The target is a bacterial Hsp20/alpha crystallin family protein.

Target sequence: MARREIEELYWVAGDLATLAGELAIRRPRLASSREWEPRVDLIEEAHRFLLKAELAGVRSEDLSLQYNPENHAVVLRGTRLDGFEDLDPTGVHQLEISAGEFSRSIRLPDASIDPSGIRAQFRNGMLFVMVPKMSRVKVTRTLALNPF

Starting nanobody (both chains are numbered sequentially, with no antibody scheme): QVQLVESGGGVVQPGRSLRLSCAASGSISSLGIMGWYRQAPGKQRELVASIYISDGKTNYADSVKGRFTISRDNSKNTMYLQMNSLKPEDTAVYYCYAVDKNFWININGPNDIYWGQGTQVTVSS

Backbone model:
Amino acid sequence: MARREIEELYWVAGDLATLAGELAIRRPRLASSREWEPRVDLIEEAHRFLLKAELAGVRSEDLSLQYNPENHAVVLRGTRLDGFEDLDPTGVHQLEISAGEFSRSIRLPDASIDPSGIRAQFRNGMLFVMVPKMSRVKVTRTLALNPF
Amino acid sequence: QVQLVESGGGVVQPGRSLRLSCAASGSISSLGIMGWYRQAPGKQRELVASIYISDGKTNYADSVKGRFTISRDNSKNTMYLQMNSLKPEDTAVYYCYAVDKNFWININGPNDIYWGQGTQVTVSS
């Protein structure tokens, strides 16, 4: 199958999934080649950025996290397994949970950062990333590096 | 992978200048940021200056702005820190550092950062 034909098929599948969502009814998710995107909060404090990502059901070994200096961005990538590998279904009646590969790039606001102090924790299906700024004010608390 | 070797440290009087050098070798095409940290006795390590490899953007800690200048010579794979108007508060071990273009953030521990072994700068009358 030619690449253009594959791309056209993915466009059609995407349009159908969008239309089903707009009808605001329970619907099976159509097969899609699109990566899903985790929901993300990005908070700025005087001395750091805090990023929180919703990754329920993702195993820590299936999650990768980068800082890209060229784009000044934090990049999340990975895979959420759907848990259907051992099933032999005869029907799908509800399928709302996104699974498969995910990717998200979050550009940080303009501020110089301290790469050596970047820390991440993954717990209870939530990823927490703390990105310290280059110091502009004297910091009197060392626990400011771990908000969680 | 990448080795960093600092030079140029020493003992100087307040108001004088020093120039630190950091020679990089190995897989240097993978680097995204280079810069300098310093650590005074009993203090936390402080990021002093950095330079982004792709566009040459430079960043400085407020404590050194206007006095320190970071620069890079691509032909020699060497980074410099020109330190002017030195103060006793600048006394520290200065470390060259580097990180890759695609800097991996470890979820359960410290990140992989290339460090030099450090060079002592002492400013005293």
């Amino acid at each position: 199958m030619a690449r253009r034909e594959i791309e056209e098929l993915y466009w059609v599948a995407g349009d159908l999934a969008t239309l089903a969502g707009e009808l605001a009814i329970r619907r099976p998710r159509l097969a899609s080649s699109r990566e899903w995107e985790p929901r993300v909060d990005l908070i700025e404090e005087a001395h750091r950025f805090l990023l929180k990502a919703e990754l329920a059901g993702v195993r820590s070994e299936d999650l990768s996290l980068q800082y890209n200096p060229e784009n000044h961005a934090v990049v999340l990538r990975g895979t959420r397994l759907d848990g259907f590998e051992d099933l032999d279904p005869t029907g799908v009646h509800q399928l709302e949970i996104s699974a498969g590969e995910f990717s998200r790039s979050i550009r940080l606001p303009d501020a110089s950062i301290d790469p050596s102090g970047i820390r991440a924790q993954f717990r209870n299906g939530m990823l927490f990333v703390m990105v310290p700024k280059m110091s502009r004010v004297k910091v009197t608390r060392t626990l400011a590096l771990n908000p969680f | 992978q990448v080795q960093l070797v600092e030079s140029g440290g020493g003992v100087v009087q307040p108001g004088r200048s020093l120039r630190l050098s950091c020679a990089a070798s190995g897989s240097i095409s993978s680097l995204g940021i280079m810069g300098w940290y310093r650590q005074a006795p009993g203090k936390q390590r402080e990021l002093v200056a950095s330079i982004y490899i792709s566009d040459g953007k430079t960043n400085y800690a407020d404590s050194v702005k206007g006095r320190f200048t970071i620069s890079r010579d691509n032909s020699k794979n060497t980074m410099y820190l020109q330190m002017n108007s030195l103060k006793p508060e600048d006394t520290a071990v200065y470390y060259c550092y580097a990180v890759d273009k695609n800097f991996w953030i470890n979820i359960n521990g410290p990140n992989d950062i290339y460090w030099g072994q450090g060079t002592q700068v002492t400013v005293s009358s």

Every structure and every effect on binding here is a computer prediction, not a measurement.

## Mutant 1: Ile105Thr

Think of Ile105Thr as a large predicted downgrade to binding. In the starting design, Ile105 of CDR3 makes a backbone-to-backbone hydrogen bond with the target's Leu65 and nestles against Leu65, Gln66, Tyr67 and Ile118. With threonine, the nanobody cannot be placed reliably on the target. Threonine keeps the branched shape but is smaller and polar, which probably suits this largely greasy patch poorly. The starting sequence remains the working design.

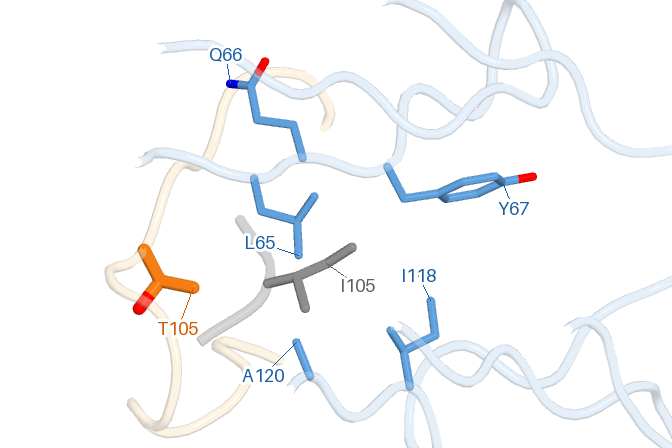
Ile105Thr, overlaid on the earlier pose near target Leu65, Tyr67 and Ile118, with the old side chain gray, the new one orange and target residues blue. Throughout, dashed lines are the polar contacts of just the one model drawn; the discussion ignores those that don't recur across predictions.

## Mutant 2: Ile105Ala

Ile105Ala sharply weakens predicted binding, and it is dropped. Again no dependable binding arrangement emerges. Alanine adds no polar group, so polarity alone cannot explain both results. The likelier reading is that the space between the target's Leu65, Tyr67 and Ile118 needs more hydrocarbon than a methyl group supplies.

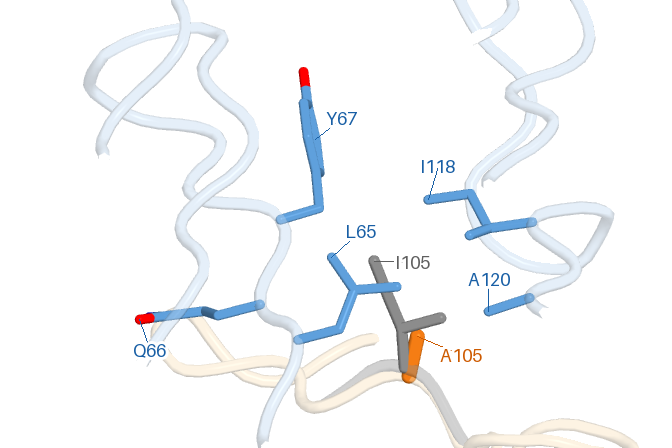
Ile105Ala beside target Leu65, Gln66, Tyr67 and Ile118.

## Mutant 3: Ile33Ser and Trp104Val

For Ile33Ser together with Trp104Val, the computed call on binding is unfavorable. Ile33 in CDR1 rests on the target's Pro69, whereas serine finds no lasting contact. Trp104 in CDR3 lies across target Ser64 and Gln66, while valine only grazes Leu65 and Gln66. Both replacements remove nonpolar surface, but since they arrive together, the loss cannot be assigned to either. Neither is kept.

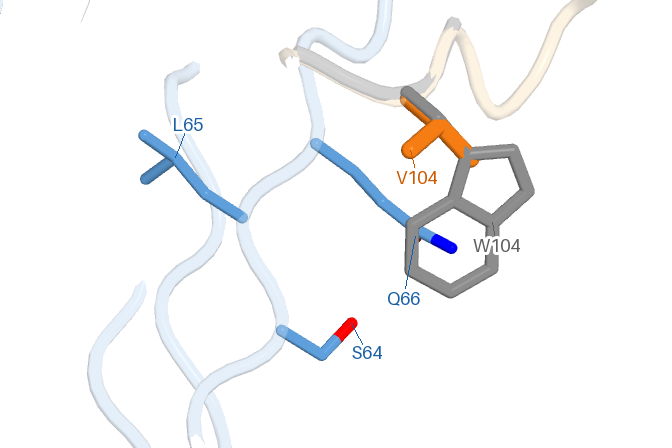
Trp104Val next to target Ser64, Leu65 and Gln66.

## Mutant 4: Asn111Val

Asn111Val gets a predicted call of worse binding. Asn111 in CDR3 hydrogen-bonds to the backbone of the target's Ile118. Valine leans on target Ser116 and Ile118 instead, but its side chain cannot make that bond. Elsewhere, the nanobody's Ile107 picks up target Leu65 while its Ile105 loses Tyr67. An exposed backbone group generally benefits from a polar partner, and the added packing apparently does not compensate. Asn111 stays.

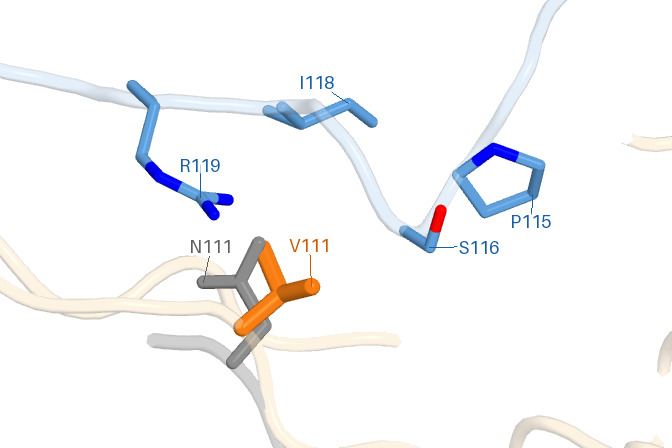
Asn111Val near target Pro115, Ser116, Ile118 and Arg119.

## Mutant 5: Ile33Arg

Ile33Arg makes predicted binding much weaker. Where isoleucine gives a compact nonpolar contact with the target's Pro69, arginine leaves the complex without a trustworthy arrangement. A long, charged side chain is plausibly hard to accommodate against a proline ring. This fits the idea that Ile33Ser contributes to the earlier loss, without proving it. The working design is unchanged.

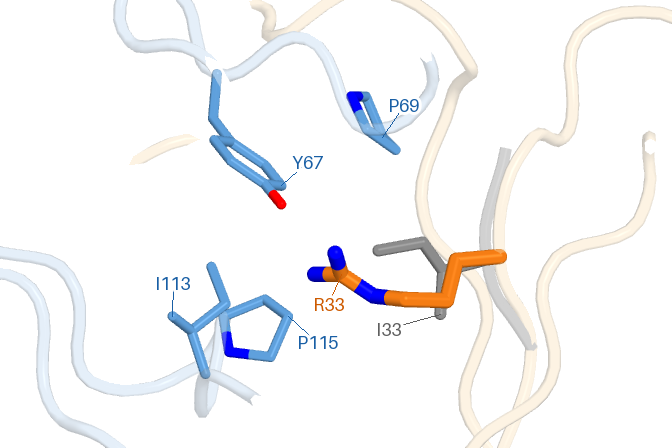
Ile33Arg, overlaid on the earlier pose, with target Tyr67, Pro69, Ile113 and Pro115.

## Mutant 6: Phe103Trp

Think of Phe103Trp as a major step down in modelled binding. Phe103 in CDR3 pairs its backbone with the target's Tyr67 and sets its ring against Tyr67 and Ile118. With tryptophan, no convincing complex is found. Both side chains are aromatic, so the trouble may be size: the larger ring system might not fit while the backbone stays paired. Phenylalanine is retained.

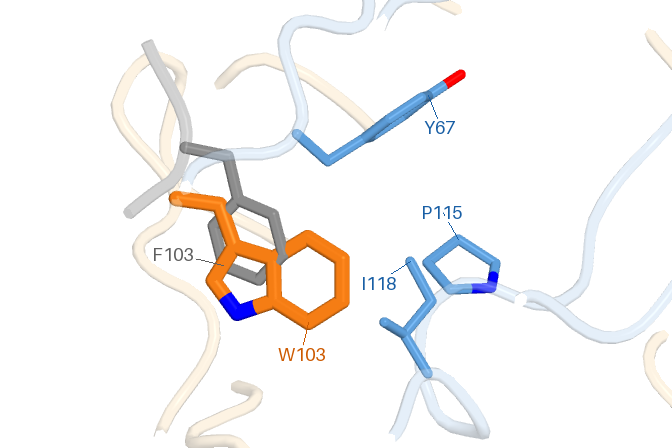
Phe103Trp among target Tyr67, Pro115 and Ile118.

## Mutant 7: Lys101Asp

Lys101Asp is predicted to weaken binding. Lys101 in CDR3 only skims the target's Tyr67, Asn68 and Pro69, but aspartate puts a negative charge close to target Glu70. Repulsion is a reasonable explanation, and it suggests that a residue can matter through its charge even with little direct contact. The replacement is discarded.

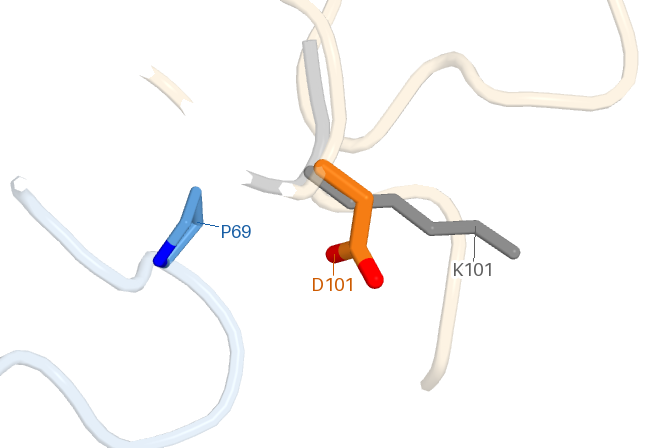
Lys101Asp near target Pro69.

## Mutant 8: Ser54Asp and Asn59Ala

Evaluated together, Ser54Asp and Asn59Ala receive a neutral call for predicted binding. Both sit in CDR2. Aspartate keeps serine's contact with the target's Glu70, despite their like charges. Alanine gives up asparagine's hydrogen bond to target Ser112 and touches Met134 instead, and the nanobody's Tyr52 loses its hydrogen bond to target Tyr67. An acid near Glu70 is therefore not always costly overall, although the two replacements could be offsetting each other. Neither is carried forward.

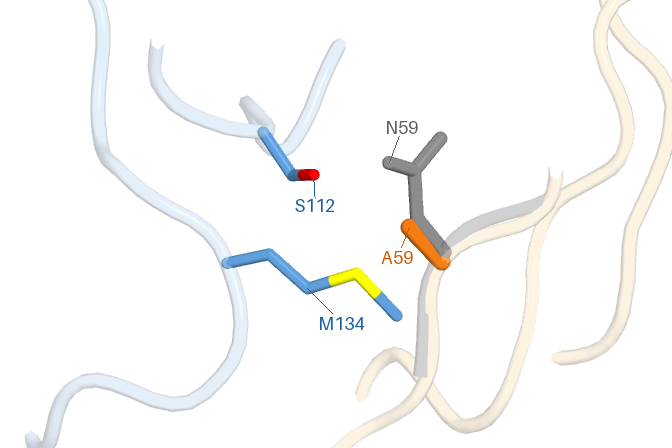
Asn59Ala with target Ser112 and Met134.

## Mutant 9: Tyr52Leu

For Tyr52Leu, the prediction is no real difference in binding. Tyr52 in CDR2 hydrogen-bonds to the target's Tyr67 and covers Pro69, and leucine keeps only the proline contact. Elsewhere, the nanobody's Asn59 gains target Met134, its Tyr37 loses a bond to the Ser116 backbone, and its Trp104 leaves Ser64. The tyrosine's hydrogen bond seems dispensable as long as Pro69 stays covered. With no gain, the working design keeps Tyr52.

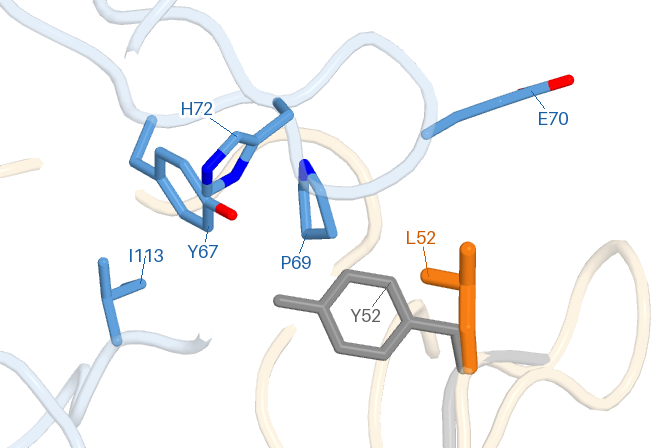
Tyr52Leu near target Tyr67, Pro69, Glu70 and His72.

## Mutant 10: Tyr52Ile

Tyr52Ile makes computed binding weaker. As with leucine, the hydrogen bond to the target's Tyr67 disappears and the nanobody's Asn59 gains target Met134. Isoleucine, however, hardly reaches Pro69. It branches closer to the backbone than leucine does, which may keep its bulk away from the proline. The comparison points to shape mattering as well as hydrophobicity, and Tyr52 stays.

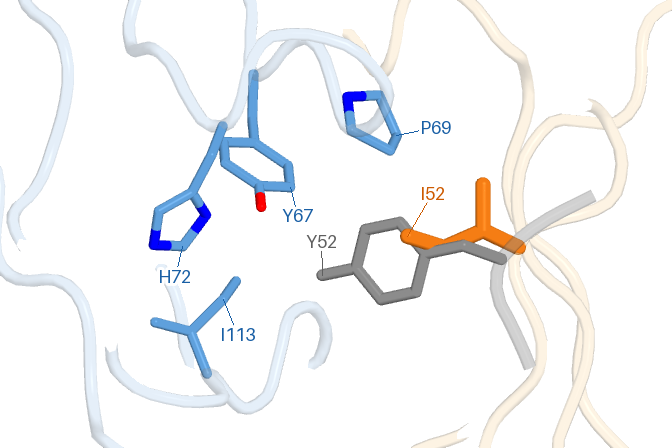
Tyr52Ile beside target Tyr67, Pro69 and His72.

## Mutant 11: Asn59Arg

Think of Asn59Arg as a neutral replacement for predicted binding. Arginine still touches the target's Ser112 but trades the hydrogen bond there for a salt bridge with Asp110. The nanobody's Tyr52 also loses its bond to target Tyr67. These changes may cancel, or this position may simply contribute little, which would fit the alanine result too. The replacement is not adopted.

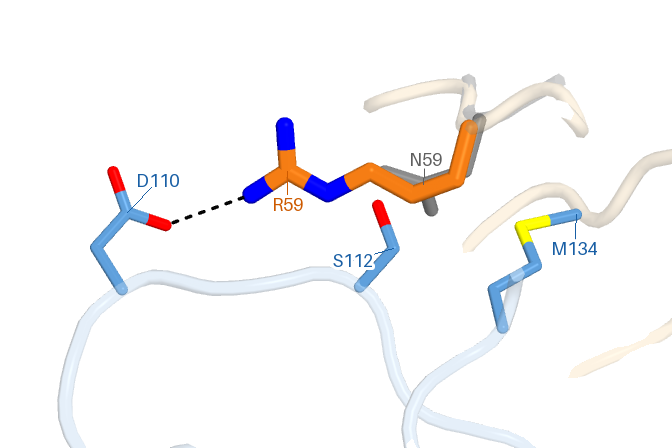
Asn59Arg with target Asp110, Ser112 and Met134.

## Mutant 12: Gly32Arg

Gly32Arg has no appreciable effect on modelled binding. Gly32 in CDR1 just brushes the target's Pro69. Arginine lies against Pro69 and Glu70 and forms a salt bridge with the glutamate, while the nanobody's Ser54 loses its own Glu70 contact. Surface salt bridges often yield little because both charges are already well served by water, and that may apply here. Glycine remains.

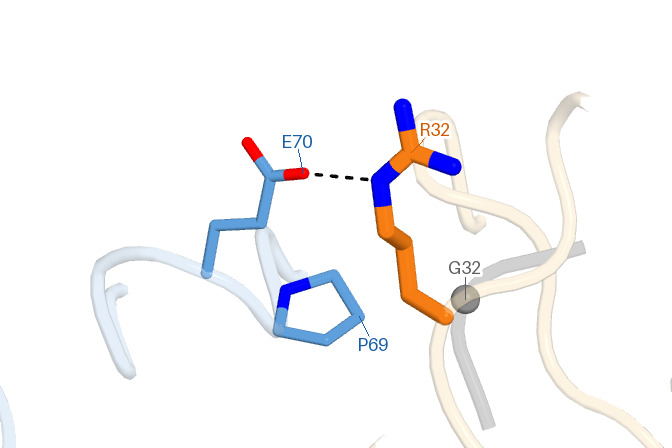
Gly32Arg against target Pro69 and Glu70.

## Mutant 13: Asn108Asp

Asn108Asp is assessed for its effect on binding, and the predicted call is favorable. Asn108 in CDR3 has only a glancing contact with the target's Ala120. Aspartate forms a salt bridge with target Arg123, and its backbone now hydrogen-bonds to the backbone of Ala120. The side chain hardly changes size, so the charge may be drawing the loop into position against this strand. The accompanying backbone bond could be what sets this apart from the earlier salt bridges. This mutant becomes the working design.

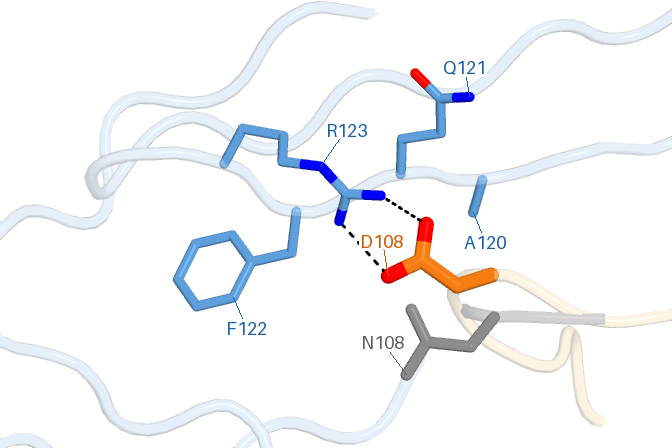
Asn108Asp alongside target Ala120, Gln121, Phe122 and Arg123.

## Mutant 14: Val99Ile

On the Asp108 working design, Val99Ile gets a computed call of better binding. Val99 in CDR3 falls just short of a solid contact with the target's Pro115, and isoleucine settles against it. The extra carbon probably fills a small gap while preserving valine's branching and nonpolar character. The working design now carries Ile99 and Asp108.

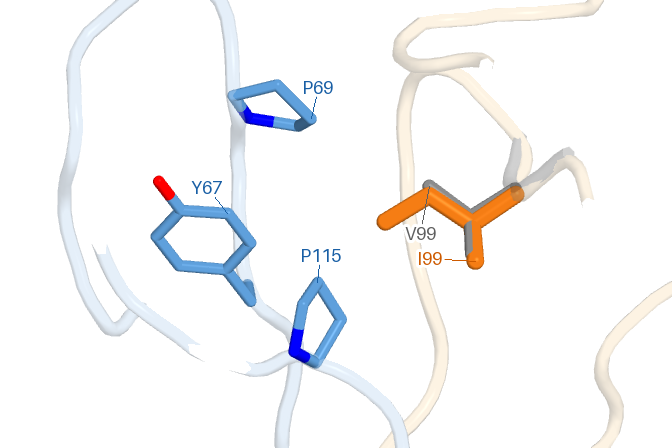
Val99Ile near target Tyr67, Pro69 and Pro115.

## Mutant 15: Ile105Leu

Ile105Leu leaves predicted binding about the same. Leucine preserves the backbone bond to the target's Leu65 and the contacts with Leu65, Gln66 and Ile118. It loses Tyr67, and the nanobody's Phe103 loses target Ile118. Taken with threonine and alanine, this suggests that the position needs a sizeable aliphatic side chain but allows some freedom in branching. The working design keeps isoleucine.

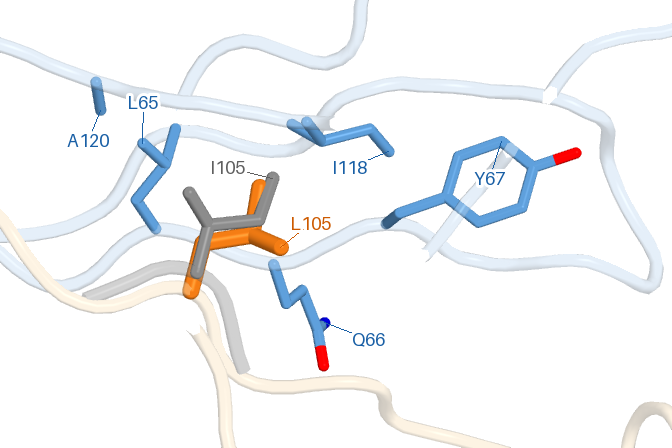
Ile105Leu among target Leu65, Gln66, Tyr67 and Ile118.

## Mutant 16: Trp104Lys and Asn106Lys

Think of Trp104Lys plus Asn106Lys as a predicted upgrade to binding. In CDR3, Lys104 gives up tryptophan's contact with the target's Ser64 and only skirts Leu65 and Gln66. Lys106 stays in marginal contact with target Ala120, as asparagine was. The contacts do not explain the gain, and neither lysine can be credited alone. Tryptophan is evidently not essential at 104, at least with Lys106 present. Both replacements join the working design.

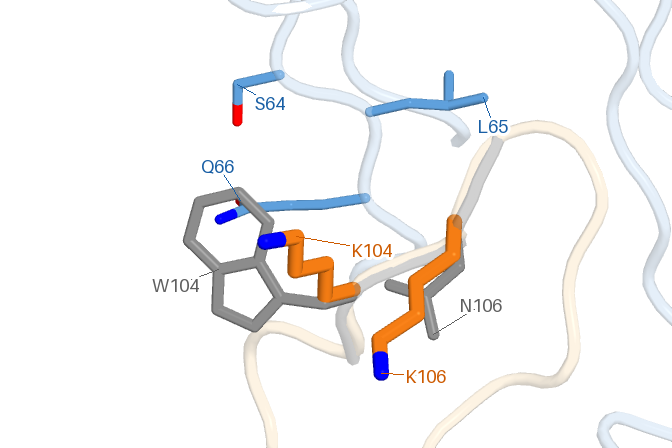
Trp104Lys and Asn106Lys, shown with target Ser64, Leu65 and Gln66.

## The resulting design

The best design overall combines Val99Ile, Trp104Lys, Asn106Lys and Asn108Asp. It is predicted to bind far better than the starting nanobody, with a confidently modelled interface.

Final sequence: QVQLVESGGGVVQPGRSLRLSCAASGSISSLGIMGWYRQAPGKQRELVASIYISDGKTNYADSVKGRFTISRDNSKNTMYLQMNSLKPEDTAVYYCYAIDKNFKIKIDGPNDIYWGQGTQVTVSS

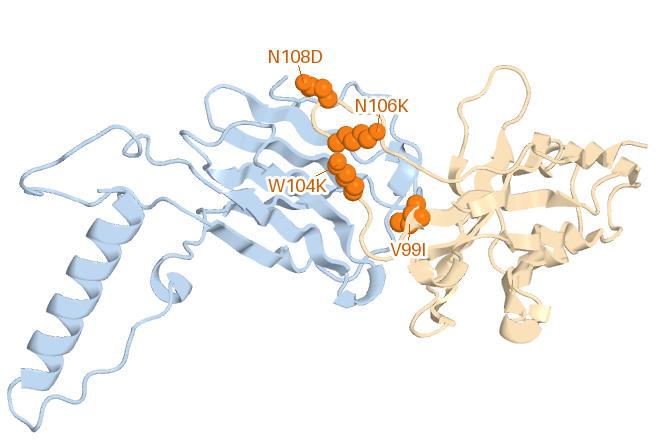
The whole final complex, with the target pale blue, the nanobody pale orange and side chains that differ from the start as orange spheres.

The predictions favor a CDR3 that pairs its backbone with the target's strands, through Phe103 to target Tyr67, Ile105 to Leu65 and Asp108 to Ala120. The side chains they prefer are phenylalanine at 103, isoleucine or leucine at 105, and aspartate at 108, although the salt bridge to target Arg123 is absent from the final model. Asn111 supplies a polar partner for the target's Ile118 backbone.

They also favor well-fitted nonpolar cover for the target's prolines: Ile99 on Pro115, and Ile33 with tyrosine or leucine at 52 on Pro69. The paired lysines at 104 and 106 are favored for reasons that remain unclear. Framework residues Tyr37, Leu47 and Trp115 contact the target around Asp114 and Ser116, but their preferences are untested.

The predictions argue against small or polar residues at 105, tryptophan at 103, arginine at 33, isoleucine at 52, valine at 111 and aspartate at 101. New salt bridges from positions 32 or 59 bring no predicted gain on their own.